Researcher: The target is Immunity protein 8 of a polymorphic toxin system, from Actinomycetes.

Target sequence: MINGGRAALKSLDLDPDPSTLPGDPSEFALIARMIVGPPDSPGEESFDVTVCSPEWLAKTCREVGGIYNARHHVVVRVEDFDVRKLRAWLAARVNEVEADTWSEIGERLGRVGYWEFEDYRT

Starting antibody Fv, each chain numbered sequentially: VH: EVKLVESGGGLVQPGGSLRLACATSGFPFSIFSMSWVRQPPGKALEWLGFIRHPIRGETTEYSASVKGRFTISRDNSQSSLYLQMNTLRAEDSATYYCARHFFHGPGTMTYWGQGTLVTVSA VL: DIVMTQSPSSLAVSAGEKVTMNCKSSQSLLHEGDDVHKLAWYQQKPGQSPKLLIYWASLRASGVPDRFTGSGSGTDFALTISSVQAEDLAVYYCKQDYSSATFGGGTKLEIK

Predicted starting complex, target first:
Amino acid sequence: MINGGRAALKSLDLDPDPSTLPGDPSEFALIARMIVGPPDSPGEESFDVTVCSPEWLAKTCREVGGIYNARHHVVVRVEDFDVRKLRAWLAARVNEVEADTWSEIGERLGRVGYWEFEDYRT
Amino acid sequence: EVKLVESGGGLVQPGGSLRLACATSGFPFSIFSMSWVRQPPGKALEWLGFIRHPIRGETTEYSASVKGRFTISRDNSQSSLYLQMNTLRAEDSATYYCARHFFHGPGTMTYWGQGTLVTVSA
Amino acid sequence: DIVMTQSPSSLAVSAGEKVTMNCKSSQSLLHEGDDVHKLAWYQQKPGQSPKLLIYWASLRASGVPDRFTGSGSGTDFALTISSVQAEDLAVYYCKQDYSSATFGGGTKLEIK
């Protein structure tokens, strides 16, 4: 019976496309959509992470009044941004998660990324 | 390049039906929710409803103004969104836009099509 | 349904002036779980499709100039343009996405 198990990253999609960034940006922020599911079946949940530079975060914090809740943000230096490295890093965070049910896996992954329906109201 | 193109607008009699299409390209259509929004000439934008991506069961929600008369559907293999409009009324005359959601449910829409005009008149 | 009320309905200013337009919701848009206000601002230039400017009340969408600033909390929100440019001629809409989606009636900005 496979009601839970180990989480696997099925896809990672960045928005906007990183190729649309200036060739030498002074700051950036992108949103990454992760599709997660069991290793041997299709994706079952989506999680969103803001991937941003320290410069973007500092500017954003200042503009909103000095306190900004950066829950579900991953900070990457502008000069170190690499989609392949980011994908591998996120996949590792996802692969560390194991539990008896997919509801429990979703709750544990909510510490890494915003679960699409964690706080959604219809 | 993200691209959304509406089609199928035109002149229709009251009580008639019309089917709009939204052809998309440049992004992984099947992991995004999609909305329809309309705008009568010279008037404000009005959200009509949305359809969730397949992982969330392609469930739909509608505004009260169109519920029961309009149906949103999607064909993920063709990267296309549809709006079936039945029992059309004069107040349904508007430019109709499709839009791709940003994140987090029915809210923020980052990419919009150019719109297609629907005119309902005797 | 959440009602969104924008004011003023229109205004005209000279290029370089600062403008503020307001949006009020019939209930709080604070989503307590993630501590964000589910409020967006859109710009619609004449003859064009809407364009996202601000999401979650205060965050600029990609490519939006720094002169556009969103602010506010709870039920009261504002869009400020610090130094209006000729190309800012548009109707501005706020929209809630707390429960379904509802647009405000719009604020038309004209440049003298």
């Amino acid at each position: 019976m496979i009601n839970g198990g180990r989480a696997a990253l099925k896809s990672l999609d960045l928005d906007p496309d990183p190729s649309t960034l200036p060739g030498d940006p002074s700051e950036f922020a992108l949103i990454a959509r992760m599709i997660v599911g069991p290793p041997d079946s299709p994706g079952e949940e989506s999680f969103d992470v803001t991937v941003c530079s320290p410069e973007w975060l500092a500017k954003t914090c200042r503009e909103v009044g000095g306190i900004y809740n950066a829950r579900h943000h991953v900070v990457v230096r502008v000069e170190d941004f690499d989609v392949r490295k980011l994908r591998a890093w996120l996949a590792a965070r996802v692969n560390e998660v194991e539990a008896d049910t997919w509801s429990e896996i979703g709750e544990r992954l909510g510490r890494v990324g915003y679960w699409e329906f964690e706080d959604y109201r219809t | 390049e993200v691209k959304l193109v509406e089609s199928g607008g035109g002149l229709v009699q009251p009580g008639g039906s019309l089917r709009l299409a939204c052809a998309t390209s440049g992004f992984p259509f099947s992991i995004f929710s999609m909305s329809w929004v309309r705008q009568p000439p010279g008037k404000a934008l009005e959200w009509l409803g949305f359809i969730r991506h397949p992982i969330r069961g392609e469930t739909t929600e509608y505004s009260a103004s169109v519920k029961g008369r309009f149906t949103i559907s999607r064909d993920n293999s063709q990267s296309s969104l549809y709006l079936q409009m039945n029992t059309l009324r004069a107040e349904d005359s508007a430019t109709y836009y499709c839009a791709r959601h940003f994140f987090h449910g029915p809210g923020t829409m980052t990419y919009w099509g150019q719109g297609t005009l629907v005119t309902v008149s005797a | 349904d959440i009602v969104m009320t924008q004011s003023p309905s229109s205004l005209a200013v000279s290029a370089g002036e600062k403008v503020t337009m307001n949006c009020k919701s019939s209930q709080s848009l604070l989503h307590e779980g993630d501590d964000v206000h589910k409020l967006a601002w859109y710009q619609q230039k004449p003859g064009q499709s809407p364009k996202l400017l601000i999401y979650w009340a205060s965050l600029r969408a990609s490519g939006v100039p720094d002169r556009f600033t969103g602010s506010g909390s709870g039920t009261d929100f504002a869009l400020t343009i610090s130094s209006v440019q000729a190309e800012d001629l548009a109707v501005y809409y706020c929209k809630q996405d707390y429960s379904s989606a509802t647009f405000g009636g719009g604020t038309k900005l004209e440049i003298k």

Modeller: All structures and outcomes here are predictions from a structural model, unverified by experiment.

Researcher: Round one makes H:Arg100→Phe, H:Pro106→Lys, L:Gly33→Pro and L:Ser99→His, with H: and L: marking the heavy and light chains and target residues unprefixed. H:Arg100 forms a salt bridge with Asp15, and the L:Gly33 backbone hydrogen-bonds to Arg71. True or false: this variant binds less tightly than the starting baseline.

Modeller: True, predicted binding is far weaker, with no reliable pose. Phenylalanine cannot pair with Asp15, a plausible cause, though any of the mutations could contribute.

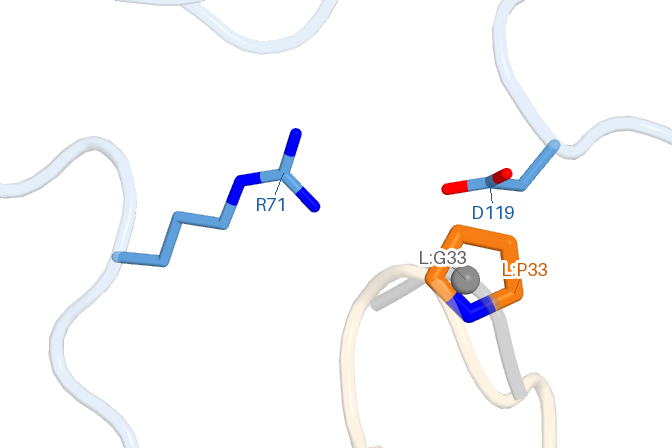
L:Gly33→Pro overlaid on the baseline pose near Arg71 and Asp119, with the old side chain gray, the new one orange and target residues blue. The close-ups each come from a single predicted structure, whose polar contacts are dashed; a bond that most other predictions lack is treated as absent in the text.

Researcher: Next come H:His53→Tyr, H:Arg56→Tyr, H:Phe102→Gln and H:Phe103→Thr. H:His53 hydrogen-bonds to Glu116, H:Arg56 pairs with Glu45, and both phenylalanines rest on Ile31. Tighter or looser?

Modeller: Much looser, the model predicts, and the docking is uncertain. Removing a positive charge and the hydrophobic cover over Ile31 may both hurt.

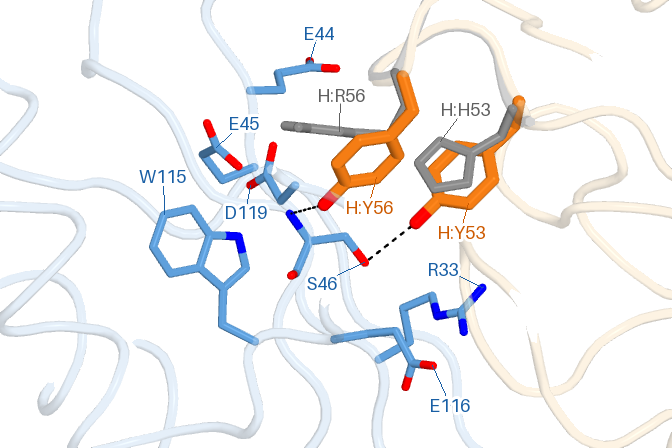
H:Arg56→Tyr and H:His53→Tyr near Arg33, Glu45 and Glu116.

Researcher: Should I expect a boost from H:Arg100→Glu, L:Gly33→Asn, L:Ser62→Ala and L:Tyr98→Ser? Besides the Asp15 and Arg71 bonds, these positions touch Pro16 through L:Ser62 and graze Arg121 through L:Tyr98.

Modeller: No, expect a steep decline, without a dependable pose. Glutamate would face Asp15 with a like charge, probably turning attraction into repulsion.

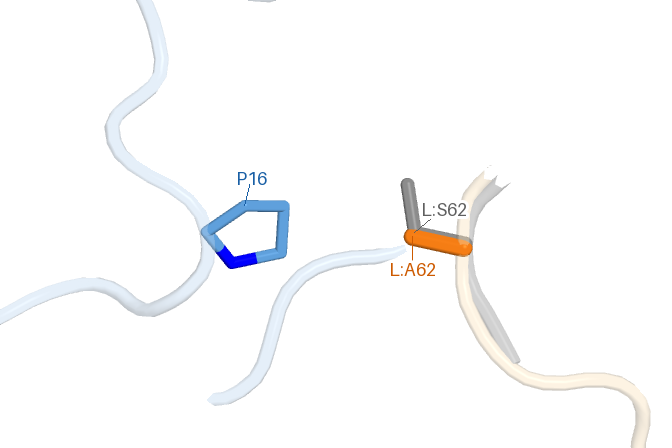
L:Ser62→Ala overlaid on the baseline pose beside Pro16.

Researcher: Now H:Gly105→Ala, H:Tyr111→Trp, L:Tyr55→Met and L:Ser99→Gly. H:Gly105 brushes Tyr120, H:Tyr111 Asp15 and Pro16, and L:Tyr55 Ile31; L:Ser99 has no steady partner. Does the variant hold on as well?

Modeller: No, its predicted hold is far poorer, and its placement is unclear. Such faint contacts don't explain the loss.

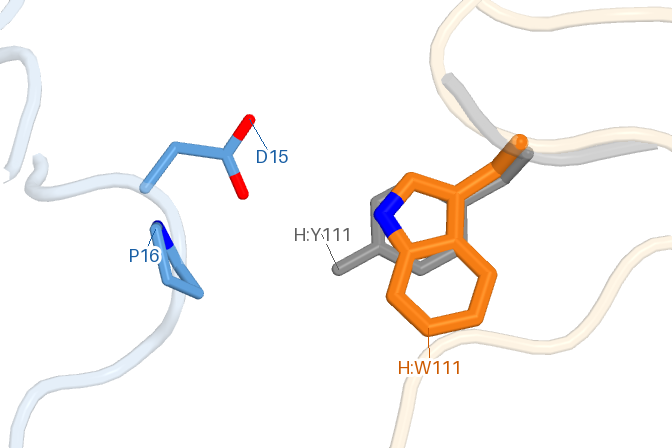
H:Tyr111→Trp overlaid on the baseline pose beside Asp15 and Pro16.

Researcher: Take H:His104→Gly, L:Asp34→Arg and L:Ser58→Ala. L:Asp34 hydrogen-bonds to Tyr114 and lies near the similarly charged Asp119. H:His104 skims Arg33, Asp48, Tyr114 and Glu116, and L:Ser58 skims Val64. Improvement or regression?

Modeller: A predicted improvement, so all three mutations enter the baseline. L:Arg34 forms salt bridges with Asp48 and Asp119 while still lying against Tyr114. H:Phe103 leaves Asp48 and gains Asp13. Reversing the charge beside an acidic patch looks helpful, although glycine may also give the CDR-H3 loop room to settle.

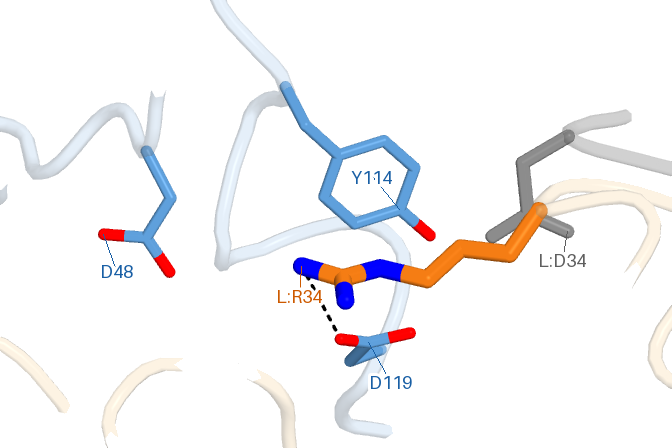
L:Asp34→Arg with Asp48, Tyr114 and Asp119.

Researcher: True or false: H:Phe50→Trp, H:Pro106→Leu, L:Leu59→Ile and L:Ser62→Gly would raise affinity. H:Pro106 now sits against Asp119. L:Leu59 grazes Thr60 and Tyr68, L:Ser62 grazes Pro16, and H:Phe50 has no lasting contact.

Modeller: False; predicted affinity stays about level, and the baseline stands. H:Leu106 rests on Tyr120, L:Ile59 adds a faint touch on Trp56, and the other two make no steady contact. These look like exchanges of minor contacts.

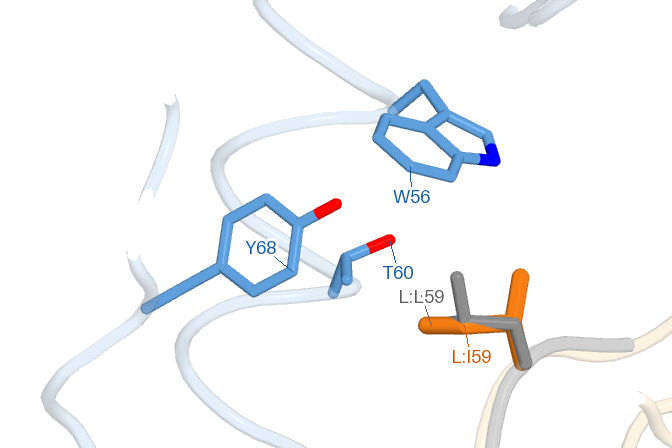
L:Leu59→Ile near Trp56, Thr60 and Tyr68.

Researcher: Next are H:Phe102→Leu, H:Phe103→Asp, H:Gly104→Arg and L:Ser62→Ile. H:Phe102 covers Asp15 and Ile31. H:Phe103 lies across Asp13, Leu14, Asp15, Ile31 and Arg33, with backbone hydrogen bonds to Asp15 and Arg33. True or false: this variant binds less tightly.

Modeller: True, far less tightly by prediction, and no convincing pose emerges. Aspartate would replace a broad ring with a negative charge near two target aspartates, while arginine might crowd the loop.

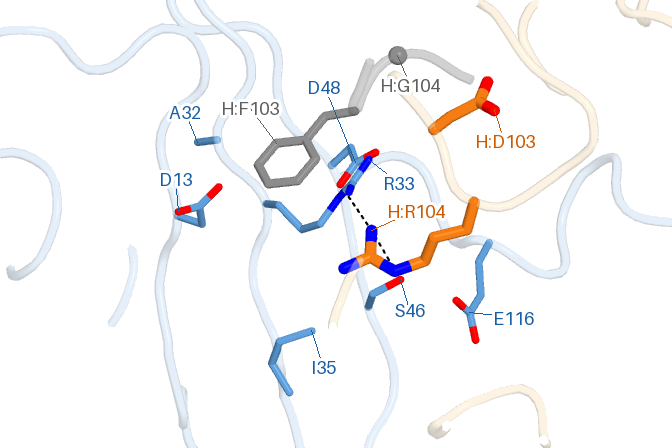
H:Phe103→Asp and H:Gly104→Arg near Asp13, Arg33 and Asp48.

Researcher: Tighter or looser after H:His53→Phe, H:Arg56→Lys, H:Phe102→Trp and L:Arg34→His? The old residues engage Glu116, Glu45, Ile31 and the Asp48 and Asp119 pair, respectively.

Modeller: Neither, really, in the model, so the baseline stays. H:Phe53 meets Arg33, Ser46 and Glu118, H:Lys56 pairs with Glu116, and H:Trp102 still covers Asp15 and Ile31. L:His34 loses the salt bridges but rests on Tyr114 and Phe117. Those bridges thus seem dispensable here, perhaps offset by new packing.

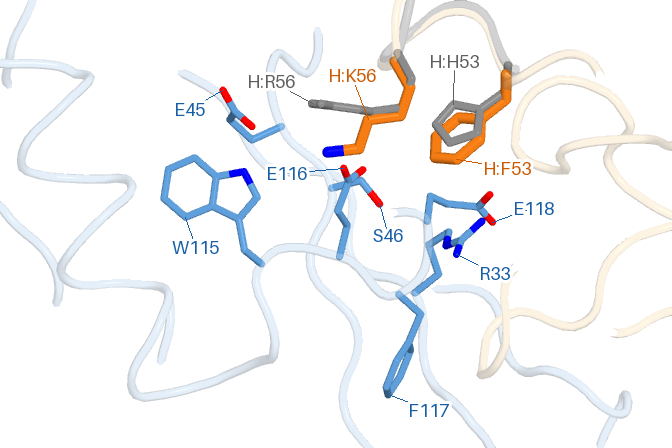
H:Arg56→Lys and H:His53→Phe near Arg33, Glu45 and Glu116.

Researcher: Should I expect H:His53→Asn, H:Arg56→Tyr and H:Tyr111→Arg to help? H:His53 bonds to Glu116, H:Arg56 pairs with Glu45 and leans on Glu116 and Phe117, and H:Tyr111 brushes Asp15 and Pro16.

Modeller: No, expect a large decline. The pose shifts, H:Asn53 only grazes Arg33, H:Arg111 finds no steady partner, and L:Arg34 loses its salt bridges. H:Tyr56 hydrogen-bonds to Glu116, but that may be a poor substitute for a positive charge among glutamates.

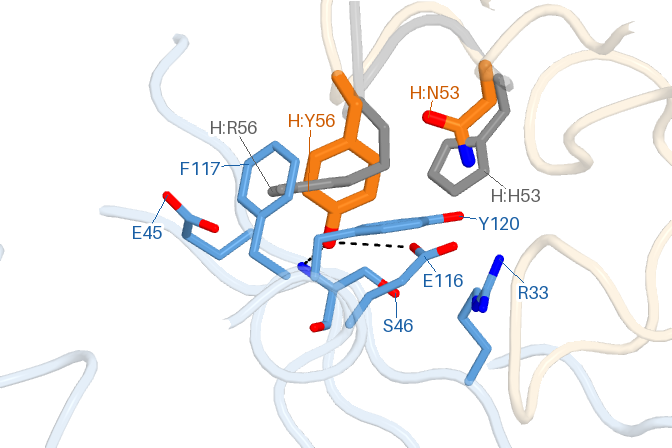
H:Arg56→Tyr and H:His53→Asn near Glu45, Glu116 and Phe117.

Researcher: Consider H:Ser33→Gly, H:Arg56→Ala and L:Arg60→Asn. H:Ser33 has no regular contact, H:Arg56 pairs with Glu45, and L:Arg60 pairs with Glu63 close to the positive Lys59. Is the grip maintained?

Modeller: No, the computed grip is much weaker and the pose unresolved. Losing both arginine–glutamate pairs is the likely reason.

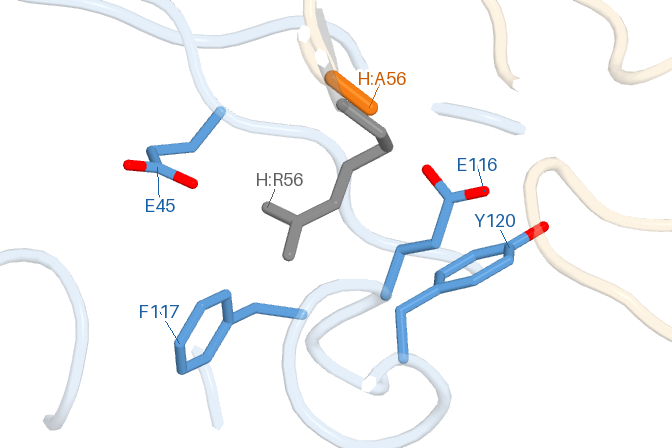
H:Arg56→Ala overlaid on the baseline pose near Glu45, Glu116 and Phe117.

Researcher: Then H:Phe32→Trp, H:Arg100→Leu, L:Asp35→Asn and L:Leu59→Tyr. H:Phe32 skims Asp15, the partner of H:Arg100; L:Asp35 hydrogen-bonds to Asn69, and L:Leu59 skims Thr60 and Tyr68. Improvement or regression?

Modeller: A large predicted regression, with no trustworthy pose. Phenylalanine, glutamate and leucine at H:100 all accompany heavy losses, suggesting that Asp15 needs its positive partner.

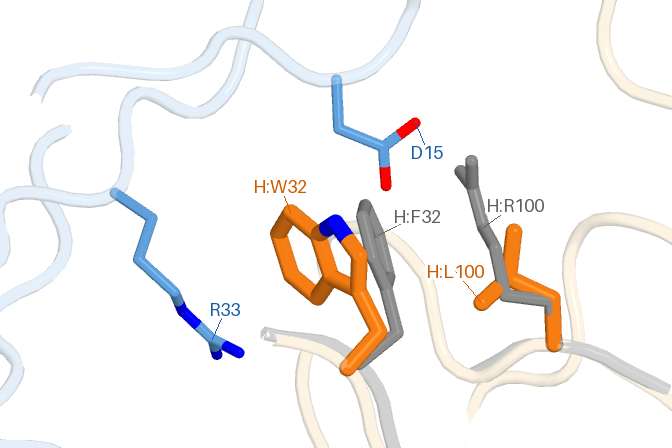
H:Phe32→Trp and H:Arg100→Leu overlaid on the baseline pose near Asp15 and Arg33.

Researcher: True or false: H:Ile55→Asn, L:Arg34→Val, L:Asp35→Lys and L:Arg60→Gln would boost affinity. H:Ile55 nestles against Ile35, Glu44 and Glu45. The light-chain residues bond to Asp48 and Asp119, to Asn69, and to Glu63, respectively.

Modeller: False; predicted affinity falls sharply, and the docking is unreliable. Valine offers neither arginine's charge nor histidine's ring, but hydrophobic packing and other polar bonds are also at stake, so blame is hard to assign.

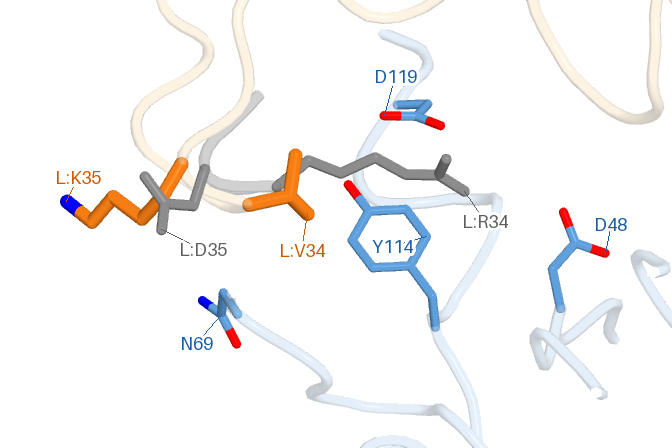
L:Arg34→Val and L:Asp35→Lys overlaid on the baseline pose near Asp48, Asn69 and Asp119.

Researcher: Now H:Phe103→Gly, H:Pro106→Glu and L:His31→Leu. H:Phe103 spans the patch around Ile31, H:Pro106 rests on Asp119, and L:His31 lightly touches Tyr114, Glu118 and Asp119. True or false: binding is weaker than the baseline's.

Modeller: True, much weaker in the prediction, with no settled pose. Glycine removes the ring's packing entirely, and glutamate may repel Asp119.

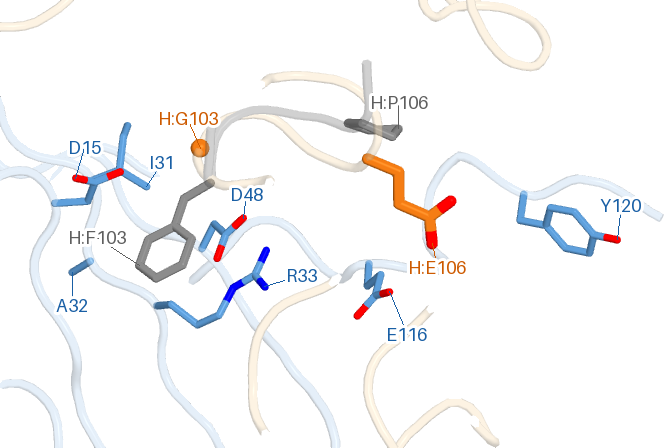
H:Phe103→Gly and H:Pro106→Glu near Asp15, Ile31 and Tyr120.

Researcher: Take H:Arg52→His, H:Ile55→Val, L:Gly33→Pro and L:Ser100→Gly. H:Arg52 leans on Tyr120, and H:Ile55 on Ile35, Glu44 and Glu45. L:Gly33 now just brushes Tyr114, and L:Ser100 has no steady partner. Tighter or looser?

Modeller: Tighter, by prediction, and all four join the baseline. H:His52 keeps Tyr120, H:Val55 keeps both glutamates, and L:Gly100 stays clear. L:Pro33 fits against Tyr114 and Glu118, with a backbone hydrogen bond to Arg71. It may help by stiffening the loop, though its share is not isolated. Its presence here suggests that round one's loss comes from the other mutations or the different baseline.

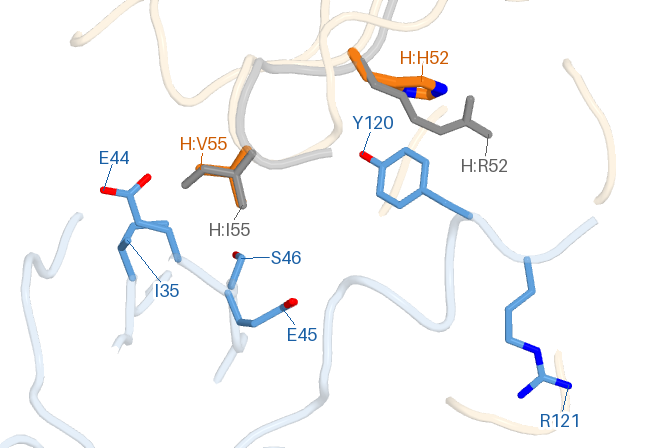
H:Ile55→Val and H:Arg52→His near Glu44, Glu45 and Tyr120.

Researcher: Which design is best overall, and what does this target want?

Modeller: This last one, which combines rounds five and fourteen, has a confidently modelled interface and is predicted to bind far better than the start.

Final sequence: VH: EVKLVESGGGLVQPGGSLRLACATSGFPFSIFSMSWVRQPPGKALEWLGFIHHPVRGETTEYSASVKGRFTISRDNSQSSLYLQMNTLRAEDSATYYCARHFFGGPGTMTYWGQGTLVTVSA VL: DIVMTQSPSSLAVSAGEKVTMNCKSSQSLLHEPRDVHKLAWYQQKPGQSPKLLIYWAALRASGVPDRFTGSGSGTDFALTISSVQAEDLAVYYCKQDYSGATFGGGTKLEIK

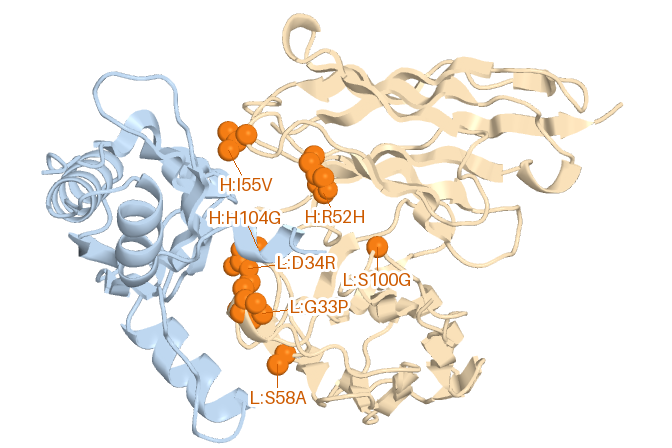
The final complex, with the target pale blue, the binder pale orange and side chains that differ from the start as orange spheres.

Modeller: The predictions favor positive side chains facing the target's acids: arginine at H:100 for Asp15, arginine or lysine at H:56 for Glu45 or Glu116, and arginine at L:60 for Glu63. At L:34, beside Asp48 and Asp119, they favor arginine, with histidine tolerated in one combination.

They also favor aromatic rings over Ile31, with phenylalanine at H:103 and phenylalanine or tryptophan at H:102. The best design keeps H:His53 bonded to Arg33 and Glu116 and L:Asp35 to Asn69, with compact residues at H:Val55, H:Gly104 and L:Pro33.

Avoid shrinking those rings, removing the charge at H:56 or H:100, or placing acids near Asp15 and Asp119. Since mutations always come in groups, each of these preferences remains an inference.